Engineer: The target is a bacterial Hpt domain-containing protein, possibly just one domain of it: MSDLSQKSLNLVDMSVLQSLKAYARSPAFMPQLVGIFEEHGRSSLIELRMALSDQDIESVRRVAHRFKGSCLNMGAQALASELKQLETVAPDTKWPADKVETTYHELSQLFDTTCSYLKSLN

The starting binder is a 118-residue nanobody: EVQLQASGGGLVQPGGSLRLSCAASGINSRRNAMSWYRQAPGKQREVVATIVRKKYFFYQDSVEGRFTISRDMAKNTVYLQMNSLKPEDTAVYFCNAYVTTGTSENYWGQGTQVTVSS

The predicted pose of the binder on its target:
Amino acid sequence: MSDLSQKSLNLVDMSVLQSLKAYARSPAFMPQLVGIFEEHGRSSLIELRMALSDQDIESVRRVAHRFKGSCLNMGAQALASELKQLETVAPDTKWPADKVETTYHELSQLFDTTCSYLKSLN
Amino acid sequence: EVQLQASGGGLVQPGGSLRLSCAASGINSRRNAMSWYRQAPGKQREVVATIVRKKYFFYQDSVEGRFTISRDMAKNTVYLQMNSLKPEDTAVYFCNAYVTTGTSENYWGQGTQVTVSS
Repeated sequence: MSDLSQKSLNLVDMSVLQSLKAYARSPAFMPQLVGIFEEHGRSSLIELRMALSDQDIESVRRVAHRFKGSCLNMGAQALASELKQLETVAPDTKWPADKVETTYHELSQLFDTTCSYLKSLN
Repeated sequence: EVQLQASGGGLVQPGGSLRLSCAASGINSRRNAMSWYRQAPGKQREVVATIVRKKYFFYQDSVEGRFTISRDMAKNTVYLQMNSLKPEDTAVYFCNAYVTTGTSENYWGQGTQVTVSS
């Protein structure tokens, strides 16, 4: 559930994406990078779902931190913002089954939407 | 079952405004991504704007600053406010819901025609 006091964020940071494109040495560079991001991100979402189900807060923080880094590198700032919240949860946080599913689906939604956009950029 | 009903299209002069509406049923719009797409004759359908949980948004470069996507959670309705319309905005506009509960699926509304002409 979103916090009504939070500032709205663009789905992506275009300045990061422009920097990546400027670094490209071939037309295959950006599609390959997006493909690696997509594969890593799907794996990370599965790991997060398992860690949340297991109430394993240290694994949640570790996977969220790693996945957030990948997101920032690709300009996926909305997803990075959600992962930062998971990385910094209180030590006694619990995730009942419905909260696990809600968290997983909301992250997957941002991830799928972000990947769809990145692919549309070539 | 998911149903999306788009409305609000019409004929306007350049510089005019229109507000599109997409009423959703069968989904909790707060938990999904809602988008407006458009398709001009002979072209592929393209994303115009997206809103995720009223918190994250995207706008196509050609419409940023002119179009605003918003959501009324109580009415389960998504809006696209289109200002400073140009002839190149002429297209059929579709609303879309991307739902990830269970199997990930895209749902499409019927299109509404927007025509910008002198």

Which part of the target are we looking at?

Analyst: A mostly helical surface that includes A78, E82 and the stretch from T102 to S120, together with L9 to M14 near the N-terminus. Numbering runs sequentially along each chain, with no antibody scheme. All structures and outcomes here are computed predictions, not measurements.

Engineer: How would binding shift if the binder took on R30→Y?

Analyst: It would probably not shift. The starting nanobody has no reliable placement on the target, and tyrosine at this CDR1 position does not give it one, so there are no contacts to compare. The start remains the current lead.

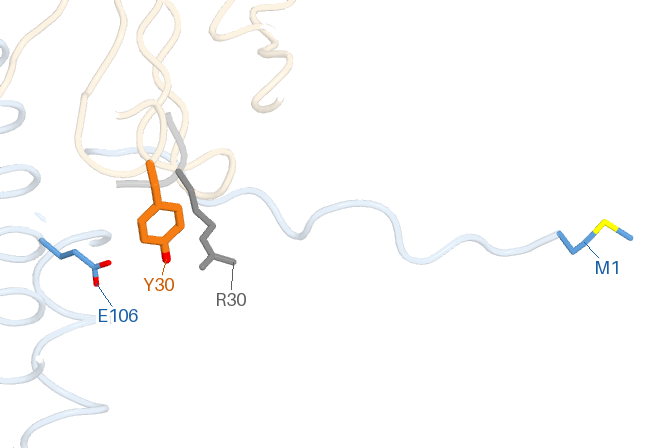
R30→Y near target M1 and E106, with the old side chain gray, the new one orange and target residues blue. Throughout, dashed lines are the polar contacts of just the one model drawn; the text goes by what most predictions agree on, which may be fewer bonds.

Engineer: Is the Y56→H mutant stronger or weaker?

Analyst: Weaker, by prediction, so Y56 stays. Histidine puts a smaller, more polar ring into CDR2, but neither version settles into a definite pose, so contacts cannot explain the drop.

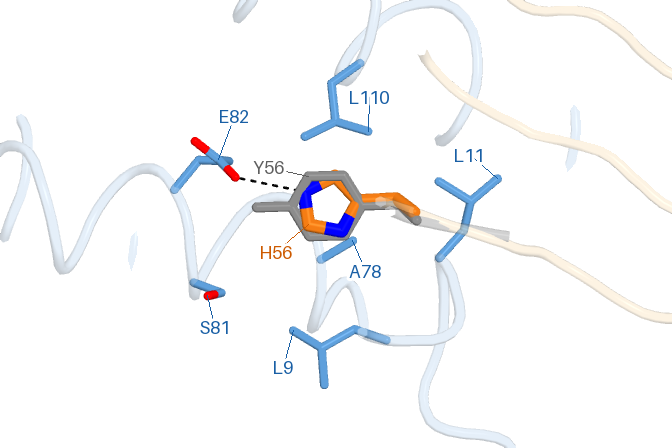
Y56→H with target L9, A78, E82 and L110.

Engineer: Say we put Y98→E into the binder. Gain, loss or no real change?

Analyst: A large predicted gain, making this the current lead. The previously unplaced nanobody now has a defined pose. In CDR3, E98 lies against target D112 and hydrogen-bonds to T113, including its backbone, and to S116. A carboxylate accepts hydrogen bonds well, so it plausibly suits those hydroxyls better than a bulky ring does.

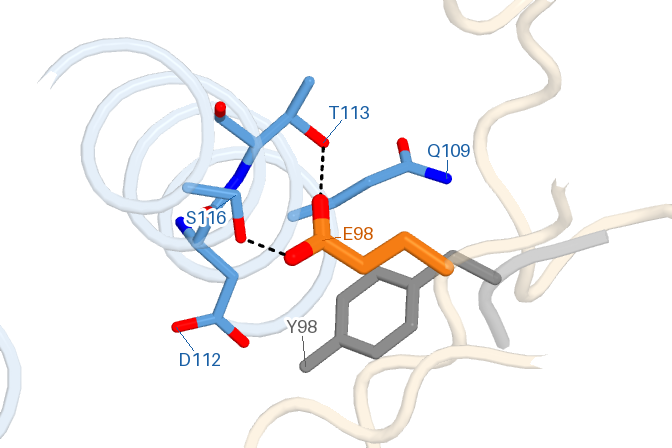
Y98→E with target Q109, D112, T113 and S116.

Engineer: What happens if we go with N32→Q?

Analyst: Predicted binding is roughly unchanged, and N32 is kept. Either amide at this CDR1 position only grazes target Q109, so the extra methylene appears to reach nothing useful.

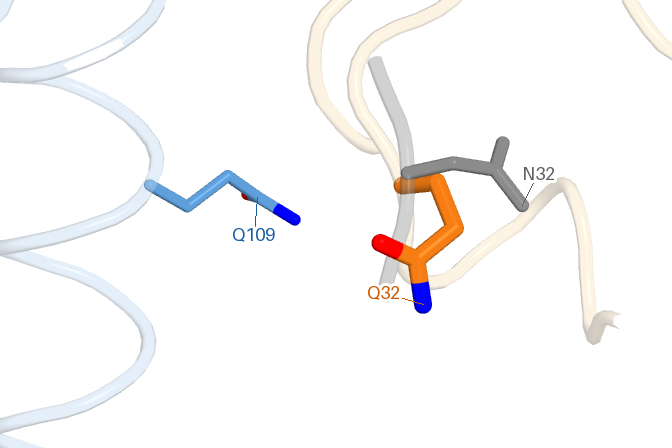
N32→Q beside target Q109.

Engineer: Better, worse or a tie for Y56→K with F57→L?

Analyst: Far worse in the prediction, so neither is adopted. In the current lead's CDR2, Y56 nestles against target L9, A78, E82 and L110 and hydrogen-bonds to E82. Binder F57 touches target S8 and pairs its backbone with those of L9 and L11. The mutant has no dependable pose. Lysine may fill the tyrosine's space poorly, but the two substitutions cannot be separated here.

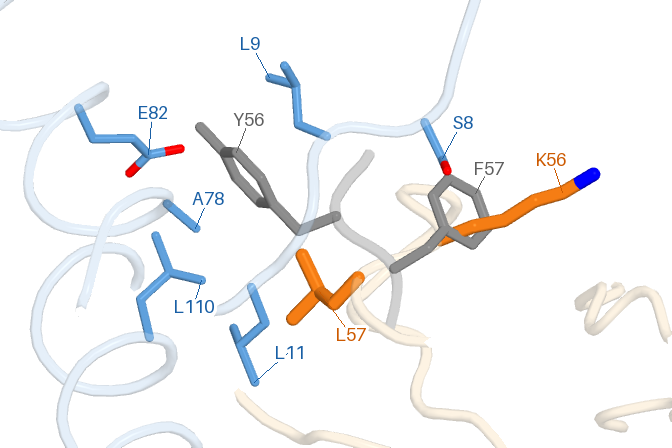
Y56→K and F57→L laid onto the earlier pose, with target S8, L9, L11, A78, E82 and L110.

Engineer: Does F57→L with S104→G outperform the current lead?

Analyst: No, it is predicted to fall far short and is set aside. Binder F57 had its backbone pairing and contact with target S8, while S104 in CDR3 rested on target D112. Now the whole placement becomes uncertain. Losing the ring could matter, as could loosening CDR3 with glycine, but neither is isolated.

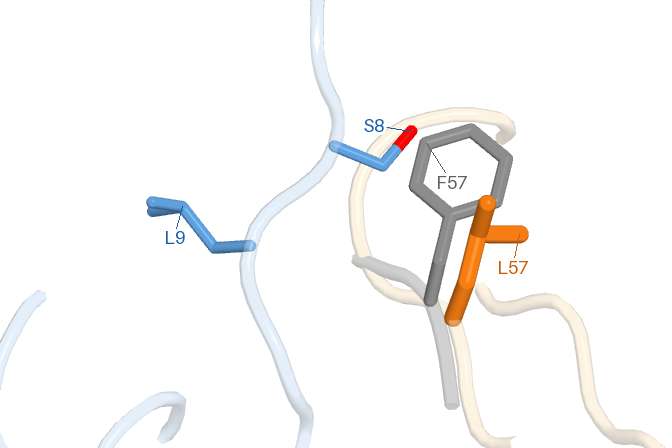
F57→L beside target S8 and L9.

Engineer: How would binding respond to Y59→F?

Analyst: It would probably stay level, so Y59 remains. This CDR2 tyrosine has no consistent target contact. With its hydroxyl gone, binder F59 and F57 both touch target Q6, and the backbone of binder I69 hydrogen-bonds to it. Those extra contacts bring no evident benefit.

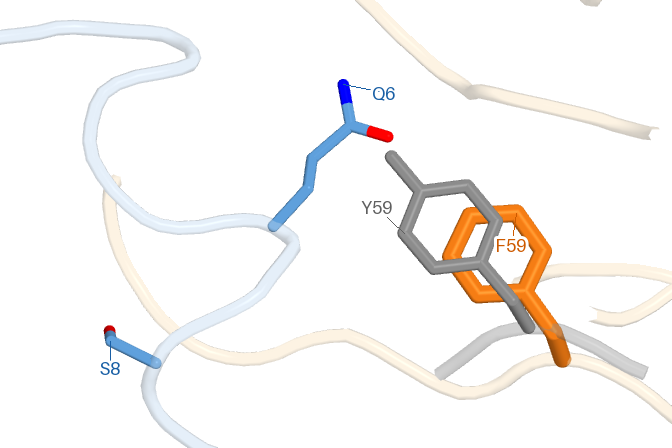
Y59→F with target Q6 and S8.

Engineer: Pick a word for R31→Y: stronger or weaker?

Analyst: Stronger, as modelled, and it becomes the current lead. Arginine at this CDR1 position only brushes target H105 and Q109, whereas tyrosine sits against H105 and E106. Its broad ring may offer that helix a steadier surface in this design.

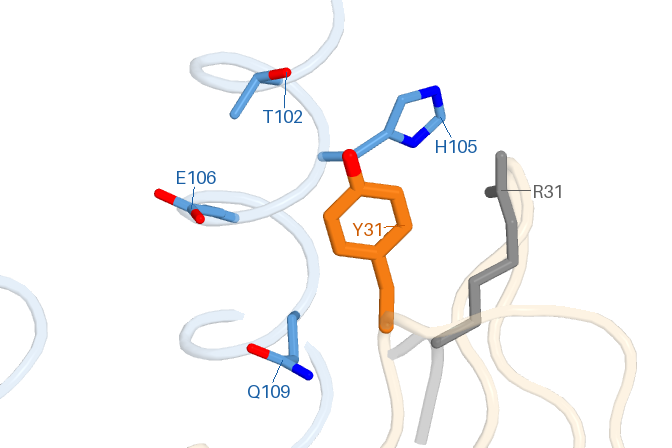
R31→Y with target T102, H105, E106 and Q109.

Engineer: Suppose we combine F58→M and N106→H. Gain, loss or neither?

Analyst: A predicted gain, and both enter the current lead. In CDR2, F58 contacts target L11, V12 and Y117; methionine keeps those and adds N10 and M14, perhaps because a flexible chain follows the surface more closely. Binder residue 106, in CDR3, only skims target S116 either way. Elsewhere, binder T50 gains contact with target L11, while binder R53 loses hydrogen bonds to target Q109 and the E106 backbone. The contacts change more at 58 than at 106, but the credit belongs to the pair.

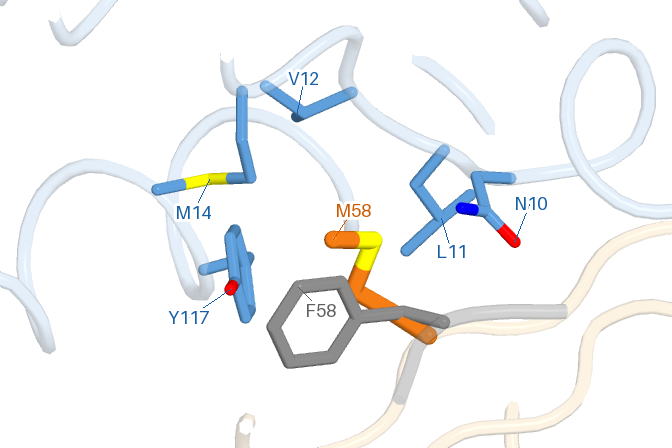
F58→M with target N10, L11, V12, M14 and Y117.

Engineer: What does F57→D do to binding?

Analyst: It is expected to weaken it, so F57 stays. Backbone pairing with target L9 and L11 survives, and aspartate adds a hydrogen bond to S8, but binder T50 loses its contact with L11. Aspartate generally favors extended strands less than phenylalanine does, so it may support this stretch of CDR2 less well.

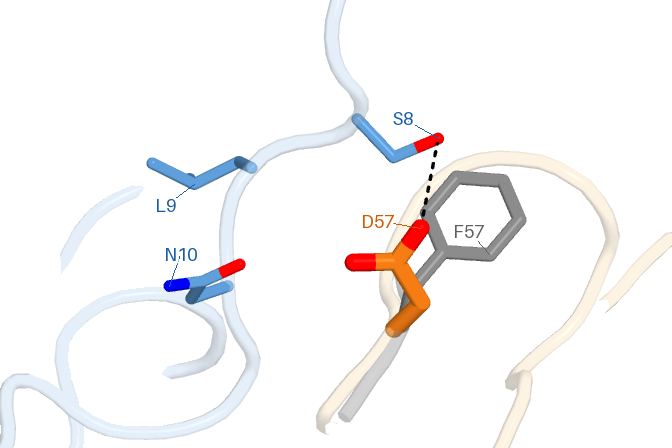
F57→D with target S8, L9 and N10.

Engineer: How would you tag the reversal Y31→R: better, worse or tie?

Analyst: A predicted tie, so Y31 is retained. Arginine keeps contact with target H105 and gives up E106, while binder R53 regains its hydrogen bonds to target Q109 and the E106 backbone. These changes may offset each other. Tyrosine's earlier advantage seems to depend on the surrounding sequence.

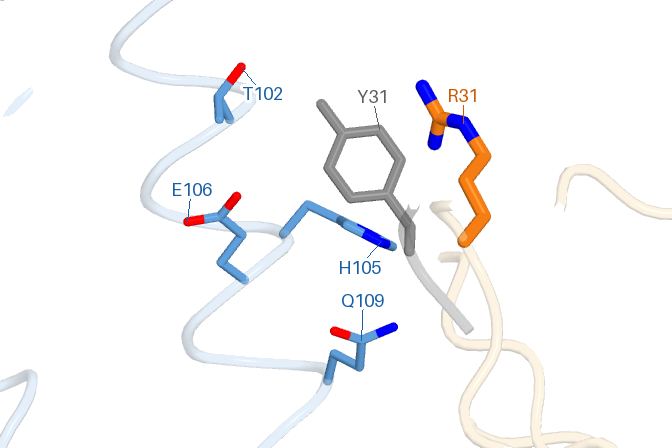
Y31→R with target T102, H105, E106 and Q109.

Engineer: Is it fair to say Y56→V with F57→L beats the current lead?

Analyst: No, its computed binding is far poorer, and both are dropped. With no settled pose, the mutant shows neither the backbone pairing at 57 nor Y56's fit among target L9, A78, E82 and L110. Valine is short and cannot replace the hydroxyl's bond to E82, though F57→L again prevents assigning the loss to one position.

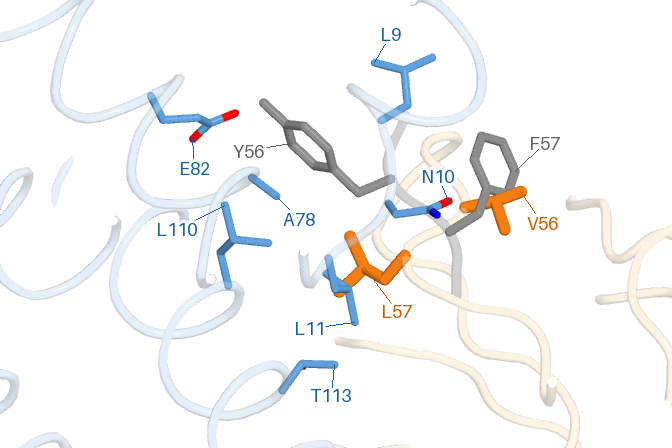
Y56→V and F57→L laid onto the earlier pose, with target L9, L11, A78, E82 and L110.

Engineer: How would binding move with Y56→D alone?

Analyst: It would likely weaken sharply, and the current lead stands. This substitution by itself leaves the nanobody without a reliable placement. Aspartate removes the ring from target L9, A78 and L110 and would put a negative charge near E82. Since histidine also fares worse, the position seems to need tyrosine's combination of bulk and a far-reaching hydrogen-bond donor.

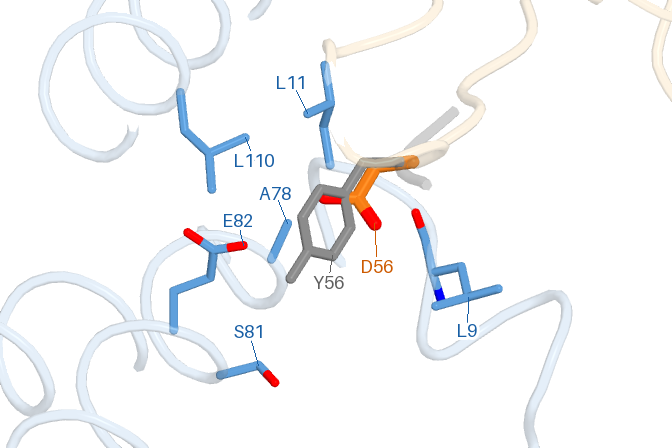
Y56→D laid onto the earlier pose, with target L9, A78, E82 and L110.

Engineer: Stronger or weaker for Y31→R with T100→R?

Analyst: Much weaker, by prediction, so neither carries forward. In CDR3, T100 fits against target S108, Q109 and D112, hydrogen-bonding to the last two, while its backbone bonds to H105 and Q109. R100 keeps the S108 contact but trades that network for a hydrogen bond to target Y104 and a salt bridge with D112. Binder residue 31 keeps only target H105, and binder M58 loses target N10. Because Y31→R alone is a tie, T100→R is the likely cause, perhaps because arginine is too long to sit close to the helix.

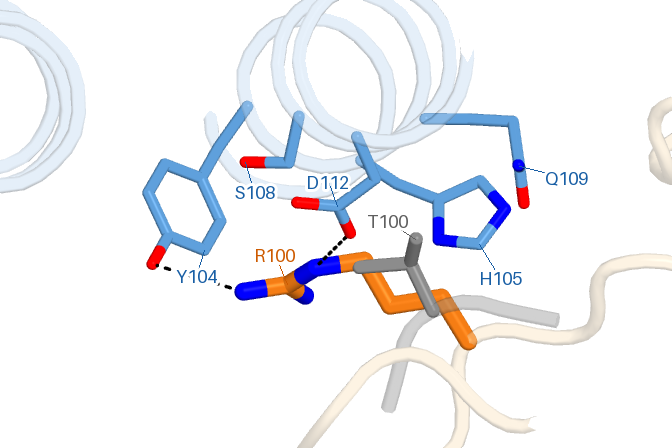
T100→R with target Y104, H105, S108, Q109 and D112.

Engineer: Say we introduce Y31→F. Gain, loss or little change?

Analyst: A predicted loss, so tyrosine stays. Where Y31 rests on target H105 and E106, phenylalanine finds no lasting contact. Binder N32 picks up target Q109, but binder T50 loses target L11. Since arginine is tolerated in this same design, a polar tip may matter more here than an aromatic ring.

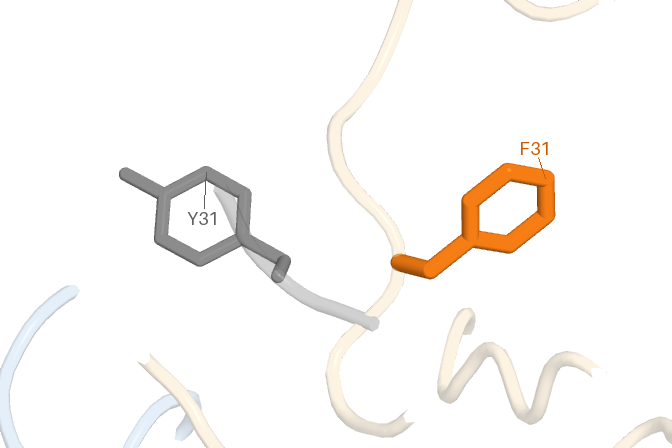
Y31→F, with the old binder laid onto the new pose and no target residue near enough to draw.

Engineer: And what happens with T50→N?

Analyst: Modelled binding gets weaker, and T50 is kept. Both residues at this CDR2 position touch target L11, and binder R53 even regains a hydrogen bond to target Q109, so the contacts do not explain the loss. Threonine's methyl group may simply suit leucine better than an amide does.

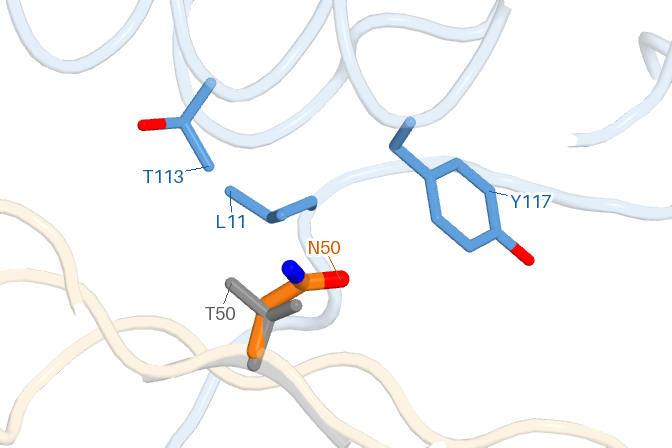
T50→N with target L11, T113 and Y117.

Engineer: Which design comes out best overall?

Analyst: The one carrying Y98→E, R31→Y, F58→M and N106→H. It has a confidently modelled interface and is predicted to bind far better than the start: EVQLQASGGGLVQPGGSLRLSCAASGINSRYNAMSWYRQAPGKQREVVATIVRKKYFMYQDSVEGRFTISRDMAKNTVYLQMNSLKPEDTAVYFCNAEVTTGTSEHYWGQGTQVTVSS

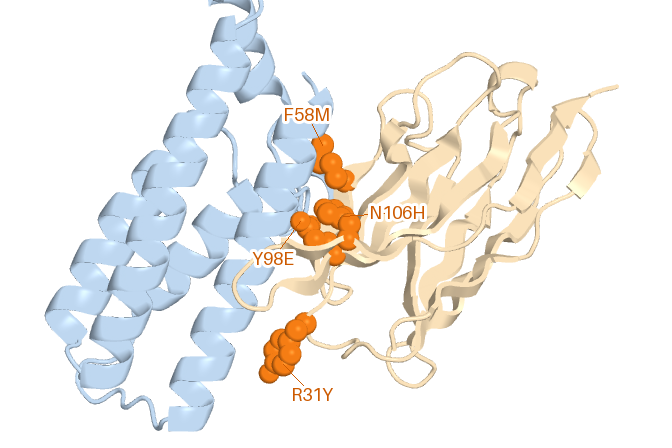
The whole final complex, with the target pale blue, the binder pale orange and side chains that differ from the start as orange spheres.

Engineer: So what does this target want from a binder?

Analyst: Along the target helix from H105 to S116, the predictions favor close hydrogen bonding from CDR3: glutamate at 98 for target T113 and S116, and a compact threonine at 100 for Q109 and D112. At binder position 31, they favor a polar-tipped side chain, with tyrosine and arginine about equal in the final setting.

In CDR2, they favor tyrosine at 56, reaching across a hydrophobic patch to target E82, with binder R53 forming a salt bridge to that same glutamate. They also favor phenylalanine at 57, whose backbone pairs with target L9 and L11, and threonine at 50 against L11. Methionine at 58 covers target V12, M14 and Y117, though its benefit is seen only alongside binder H106.

They argue against replacing binder Y56, or placing aspartate at 57, arginine at 100, phenylalanine at 31 or asparagine at 50. Leucine at 57 is suspect too, although it never appears alone. A new hydrogen bond or salt bridge is not enough to earn a predicted gain when the surrounding fit suffers.